# Designing a minibinder for a halobacterial AbrB/MazE/SpoVT domain

This site combines exposed strands and hydrophobic side chains with charged groups of both signs. A binder has to cover the nonpolar surface while leaving nearby charges and backbone groups with either a partner or access to water. The target is an AbrB/MazE/SpoVT family DNA-binding domain-containing protein from Halobacteria.

Target sequence: MSEDAGVVTISKNGSVTIPAEVREVLSVKDQEALLRLPHVEVAERSDGGSSDRVESAGIVKMSEEGVVVIPVEVRTLLGIKGEKTYIRLKNISVGKKLSGGDGSE

Starting minibinder, 87 residues: NEDDAEDDEDAKRFGYSAKDLADMIEMAAAEGEAGNVRPEGLVSRKEYERFYRFVRRVARRVGRSDAWLENFRRITFPRLERALAAQ

Predicted starting complex, target first:
């Protein structure tokens, strides 16, 4: 099962928060997980549509708060290293839910 | 022990515990996408060689073949060179 997150903000250090609605649909709310991010696209202009600058981030680790870091290699290839800007994420899927101590509650 | 300490050092450097990396390697292997395993930070040739050694150590623990490791290197090192050229 995959989900599009639409346009999100990426920080200067590569941090992105996966929208809460997306995390609920993927059943990873309040859950550390490995995600697949096969489509990271630069979205600097909100009305520009799809960009030619697209890379796969591969597998990323998402915190319980929904934060992932886009690998520096990917940000460099996309030309957005060190910039706070907008990116588009498509076809996000869960690879593995990581150990949740919360499961013992 | 020495393996745990080495794993801890590499985990701090690359952002993945050995356990998380093992899961990522298993996912990448099951999908035929060895290139989906990437370090979070630093892009330099020297750091990537160190990352490769970490991947190799963990991959061998989970029973990945030398052929898988060869393919991982074949995919990821030219990609690293493209990223370095883009800087």
């Amino acid at each position: 099962m995959s989900e599009d997150a639409g346009v999100v903000t990426i920080s200067k250090n590569g941090s992105v928060t996966i929208p809460a609605e997306v995390r609920e649909v993927l059943s990873v709310k309040d859950q550390e997980a490995l995600l697949r991010l096969p489509h990271v696209e630069v979205a600097e202009r909100s009305d520009g549509g799809s960009s030619d600058r697209v890379e796969s981030a591969g597998i990323v680790k998402m915190s319980e708060e929904g934060v992932v870091v886009i690998p520096v290699e990917v940000r460099t290839l996309l030309g957005i290293k060190g910039e706070k800007t907008y990116i588009r994420l498509k076809n996000i899927s869960v690879g593995k839910k990581l150990s949740g101590g919360d499961g013992s509650e | 022990n020495e393996d745990d300490a080495e794993d801890d050092e590499d985990a701090k450097r690359f952002g993945y515990s050995a356990k998380d990396l093992a899961d990522m390697i298993e996912m990448a292997a099951a999908e035929g996408e060895a290139g989906n395993v990437r370090p979070e930070g630093l892009v330099s040739r020297k750091e990537y060689e160190r990352f490769y050694r970490f991947v190799r150590r963990v991959a061998r623990r989970v029973g990945r073949s030398d052929a898988w490791l060869e393919n991982f290197r074949r995919i990821t090192f030219p990609r690293l060179e493209r990223a370095l050229a883009a800087q």

All structures and binding outcomes here are computed predictions, not experimental measurements. Each variant is built on, and compared with, the reference, meaning the best design so far. Mutations are always in the binder.

## Met24Glu/Arg38Lys

Met24Glu/Arg38Lys is predicted to bind far worse than the starting design. In the reference, Met24 of helix 2 rests on the target's Leu34 and Ile59. The loop residue Arg38 hydrogen-bonds to the backbone of target Ser56, lies against Pro71 and Val74, and forms a salt bridge with Glu73. The variant has no reliable placement on the target. Burying a carboxylate could be costly, as could losing arginine's broad hydrogen-bonding group, but the two effects cannot be separated.

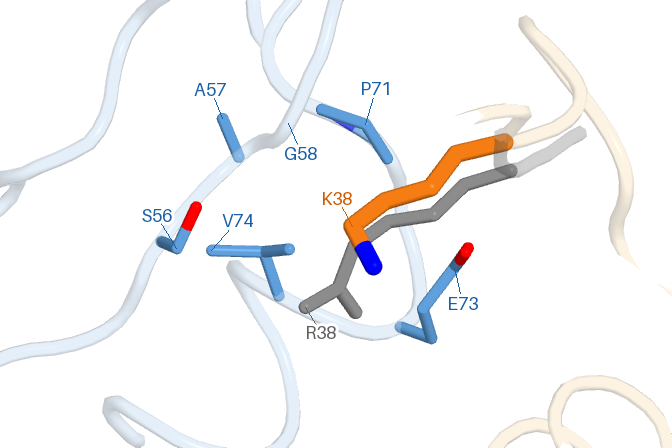
Arg38Lys near target Ser56, Pro71, Glu73 and Val74, with the old side chain gray, the new one orange and target residues blue. Dashes in these pictures mark polar contacts in a single prediction; the text follows the consensus of the predictions, so the two can differ.

## Asn36Val

Asn36Val is predicted to diminish binding. Asn36, in a loop, sits against the target's Gly58 and Ile59 and pairs its backbone with that of Ile59. With valine, the complex is too uncertain to assign contacts. A β-branched residue may disfavor the loop shape that this pairing needs.

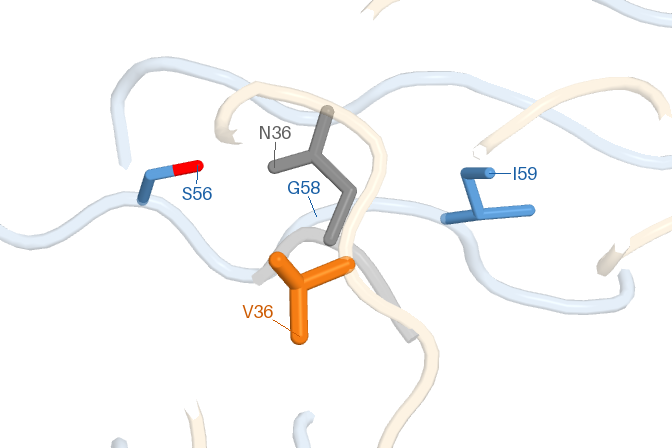
Asn36Val beside target Ser56, Gly58 and Ile59.

## Met27Leu

Predicted binding is about the same with Met27Leu, so methionine stays. Leucine keeps helix 2 in contact with the target's Leu34, Ile59 and Gly95 but no longer reaches Arg36. Nonpolar coverage seems to matter more here than exact shape.

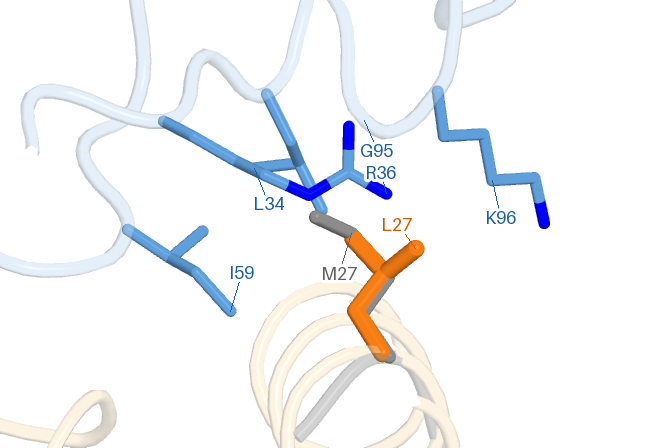
Met27Leu among target Leu34, Arg36, Ile59, Gly95 and Lys96.

## Leu42Asp

Leu42Asp leaves predicted binding essentially unchanged and is not kept. Leu42, in a loop, only grazes the target's Val72, and aspartate has no lasting contact. Elsewhere, binder Tyr48 gains a hydrogen bond to target Glu73 and binder Ala86 meets target Thr76, while binder Glu40 loses its backbone bond to target Val72. These shifts may cancel.

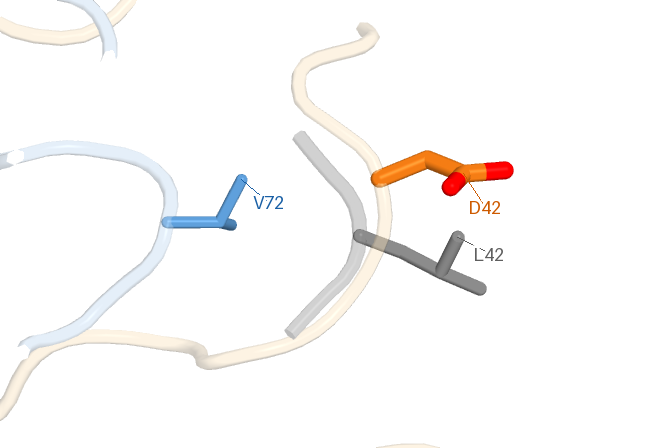
Leu42Asp near target Val72.

## Leu42Tyr

Leu42Tyr is predicted to bind better and becomes the reference. Tyrosine, like leucine, only brushes the target's Val72, so the benefit is probably indirect. The bond from binder Tyr48 to target Glu73 appears again, this time without sacrificing the backbone bond of binder Glu40, which may be why tyrosine helps where aspartate does not.

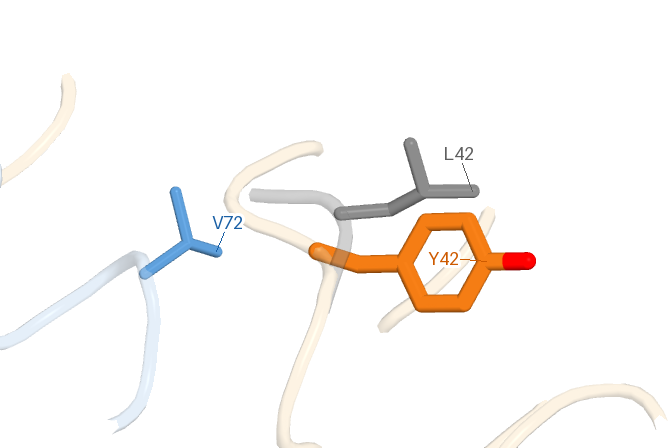
Leu42Tyr near target Val72.

## Ala28Tyr

With Ala28Tyr, the design is predicted to bind worse. Ala28 of helix 2 lies just within reach of the target's Ile59, and the variant yields no dependable bound arrangement. There may be too little room for an aromatic ring.

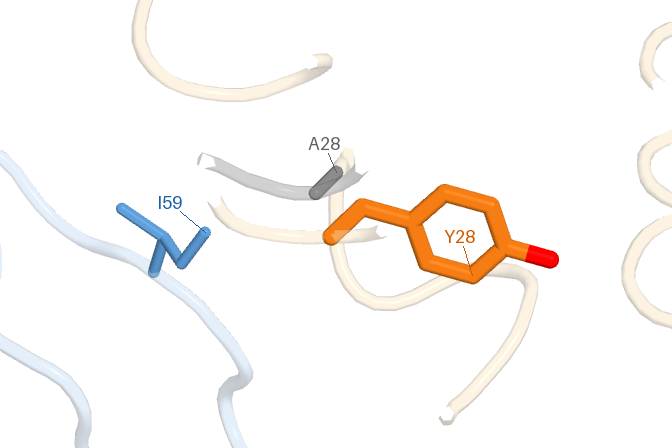
Ala28Tyr next to target Ile59.

## Glu40Gln

Glu40Gln is predicted to diminish binding. This loop position keeps its backbone hydrogen bond with the target's Val72 as either residue, so the contacts do not explain the decline. The main chemical difference is the loss of a negative charge.

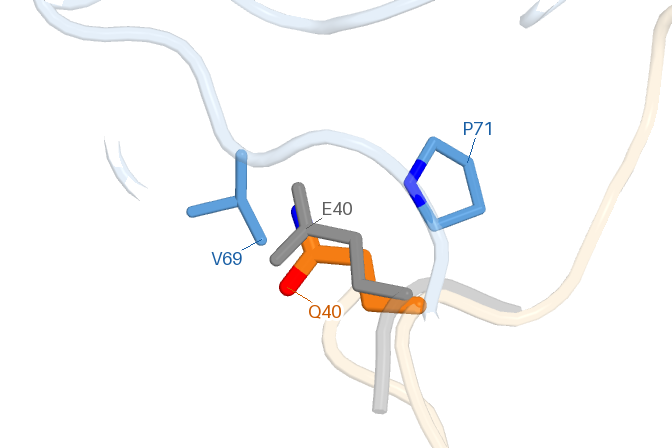
Glu40Gln beside target Val69 and Pro71.

## Val43Leu

Val43Leu is predicted to boost binding and joins Leu42Tyr in the reference. Valine at this loop position touches the target's Val72 and Glu73, whereas leucine touches Glu73 and Thr76. The longer side chain plausibly fits better along the target helix, covering nonpolar parts of these polar residues.

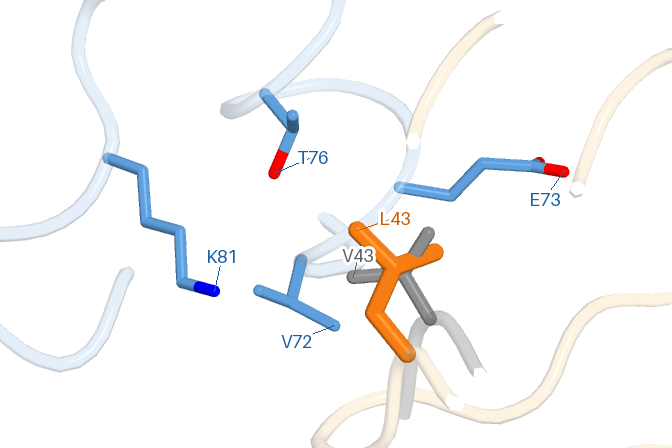
Val43Leu with target Val72, Glu73, Thr76 and Lys81.

## Arg38Tyr/Glu40Gln

The pair Arg38Tyr/Glu40Gln is predicted to bind much worse. Tyr38 retains the bond to the target's Ser56 backbone and lies against Ala57, Pro71, Glu73 and Val74, but cannot form arginine's salt bridge. Gln40 still touches target Val69 but loses its backbone bond with Val72. Binder Tyr48 also releases target Glu73. Broader packing seems a poor trade for these polar links, though neither mutation can take the blame alone.

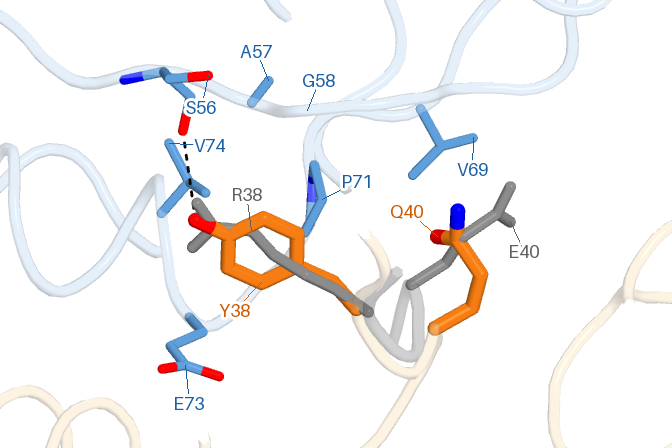
Arg38Tyr/Glu40Gln with target Ser56, Ala57, Val69, Pro71, Glu73 and Val74.

## Phe77Arg

Predicted binding is worse with Phe77Arg. Neither residue at this helix 4 position makes sustained contact with the target. Target Glu73 loses its bond to binder Tyr48 and gains one to the backbone of binder Leu80, suggesting that replacing the ring shifts the binder's own helices.

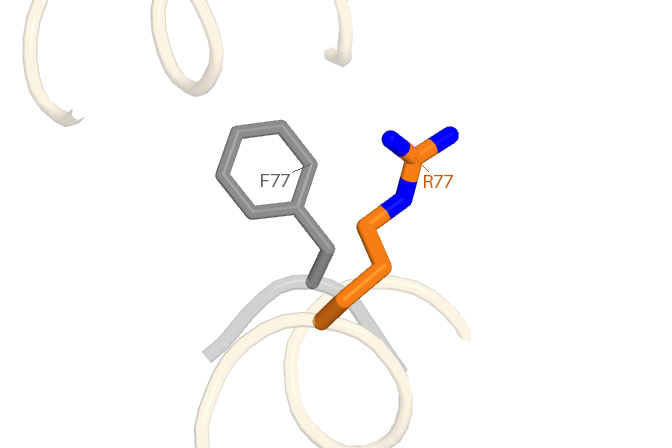
Phe77Arg, with no target residue close enough to be drawn.

## Glu31Asp/Ala83Arg

Glu31Asp/Ala83Arg is predicted to diminish binding sharply. In the reference, the loop residue Glu31 forms a salt bridge with the target's Arg36, and Ala83 of helix 4 nestles against the target's Thr76 and Leu77. The variant cannot be placed with confidence. Aspartate may be too short, arginine too bulky, or both.

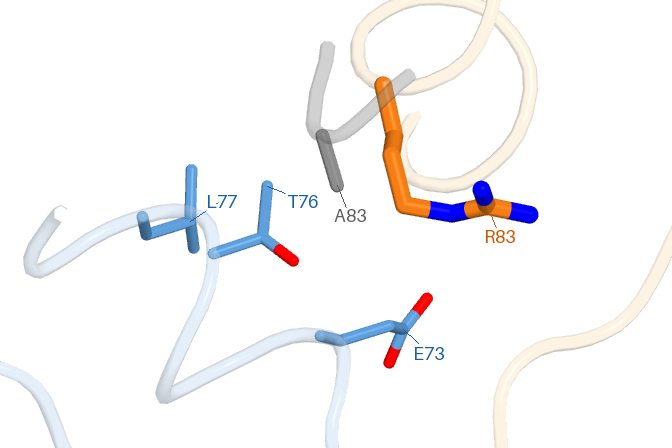
Ala83Arg facing target Glu73, Thr76 and Leu77.

## Glu40Gln with Leu43 in place

On the Leu42Tyr/Val43Leu reference, Glu40Gln is again predicted to bind worse. Both the contact with target Val69 and the backbone bond with Val72 survive. The repeat suggests that the acidic side chain contributes something the contacts do not reveal.

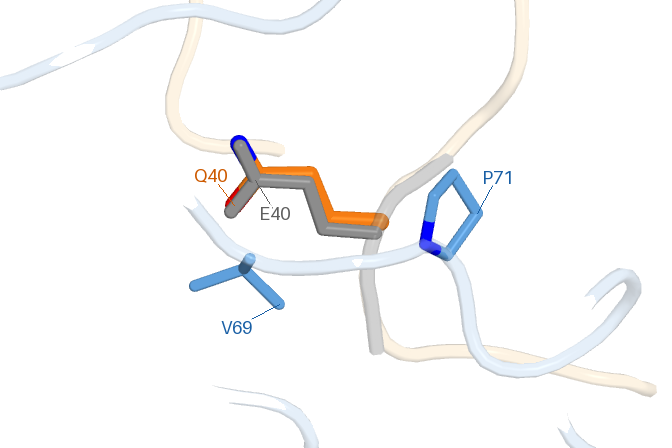
Glu40Gln near target Val69 and Pro71.

## Arg38Gln

Arg38Gln is predicted to diminish binding. Glutamine still touches the target's Pro71, but its hydrogen bond moves from the Ser56 backbone to that of Ala57, and both the Val74 contact and the Glu73 salt bridge vanish. Relief of a like-charge approach between binder Lys19 and target Lys96 does not compensate. Arginine's reach and charge both appear useful.

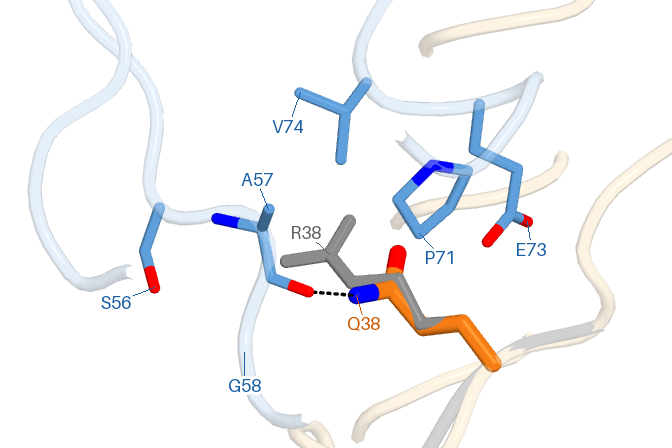
Arg38Gln among target Ser56, Ala57, Pro71, Glu73 and Val74.

## Asp20Val/Asn36Asp

Asp20Val/Asn36Asp is predicted to bind far better and is carried into the reference. In helix 2, Val20 gives up aspartate's salt bridge with the target's Lys61 and only skims Leu34, Lys61 and Leu98. Asp36 preserves asparagine's contacts with target Gly58 and Ile59, including the backbone pairing. New hydrogen bonds run from the backbones of binder Gly15 and Met27 to target Lys61 and Arg36, respectively.

Valine may let the helix settle closer to the nonpolar strand surface, while aspartate, similar in shape to asparagine, may preserve the loop and suit the nearby basic residues. Neither mutation is tested alone, so the gain belongs to the pair.

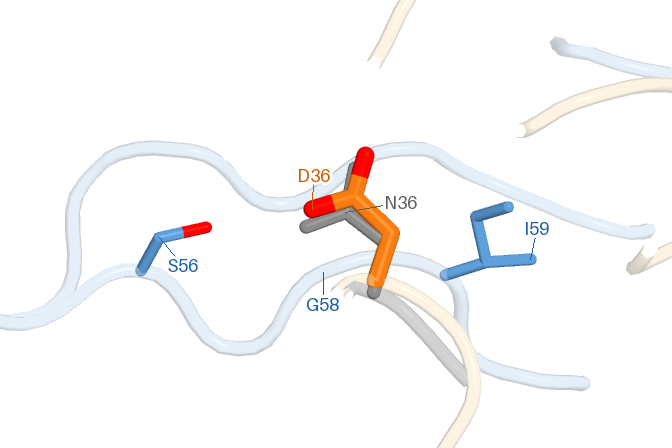
Asn36Asp beside target Ser56, Gly58 and Ile59.

## Leu43Arg

Binding is predicted to be far worse with Leu43Arg. Arginine loses leucine's hold on the target's Glu73 and Thr76 and finds no steady partner, despite the acidic residue nearby. Binder Tyr42 now meets target Val72, but binder Ala83 and Gln87 lose their links to target Leu77 and Lys81. A nonpolar residue here probably helps seat this whole end of the interface.

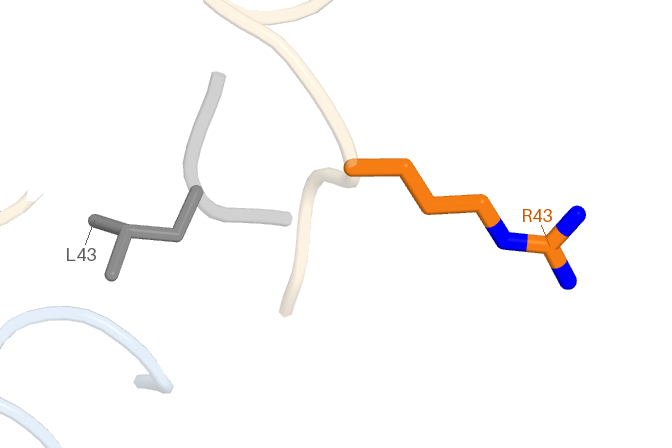
Leu43Arg, with the old binder superimposed on the new model and no target residue near enough to be drawn.

## Ala28Gly/Arg38Gln

Ala28Gly/Arg38Gln is predicted to diminish binding greatly. Gly28, like alanine, makes only glancing contact with the target's Ile59. Gln38 again trades the Ser56 backbone bond for one to target Ala57 and loses the Glu73 salt bridge. Binder Tyr48 and Arg79 also lose contacts with target Glu73, though binder Leu80 gains one. Glycine may add to the damage by loosening helix 2, but it is not tested alone.

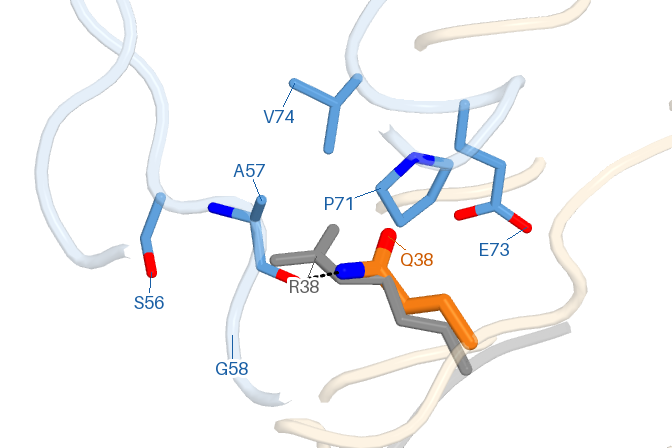
Arg38Gln near target Ser56, Ala57, Pro71, Glu73 and Val74.

## What the target asks of a binder

The best design is Asp20Val/Asn36Asp/Leu42Tyr/Val43Leu. It is predicted to bind far better than the start, with a confidently modelled interface.

Final sequence: NEDDAEDDEDAKRFGYSAKVLADMIEMAAAEGEAGDVRPEGYLSRKEYERFYRFVRRVARRVGRSDAWLENFRRITFPRLERALAAQ

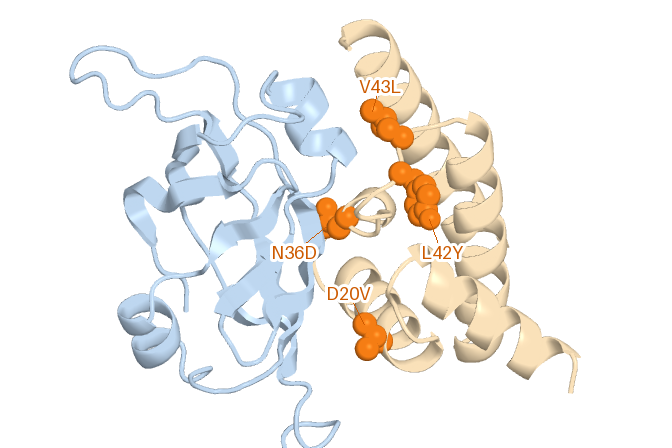
The final complex, with the target pale blue, the binder pale orange and side chains that differ from the start as orange spheres.

On the target's strands, the predictions favor nonpolar cover for Leu34 and Ile59, supplied by binder Met24 and by methionine or leucine at 27, with alanine at 28. Binder Asp23 pairs with target Lys96. Valine at 20 and aspartate at 36 are favored together, even at the cost of a salt bridge.

The binder's central loop bonds backbone to backbone, from position 36 to target Ile59 and from position 40 to target Val72. The favored side chains along it are arginine at 38, glutamate at 40, tyrosine at 42 and leucine at 43. On the target helix, Glu73 is the polar hub, engaged by binder Arg38, Tyr48 and Arg79, while binder Leu43 and Ala83 cover target Thr76 and Leu77.

The predictions disfavor a bulky ring at 28, valine at 36, loss of charge at 38 or 40, and arginine at 43 or in place of Phe77. Glutamate at 24, lysine at 38, aspartate at 31, arginine at 83 and glycine at 28 also warrant caution, although each is seen only alongside another mutation.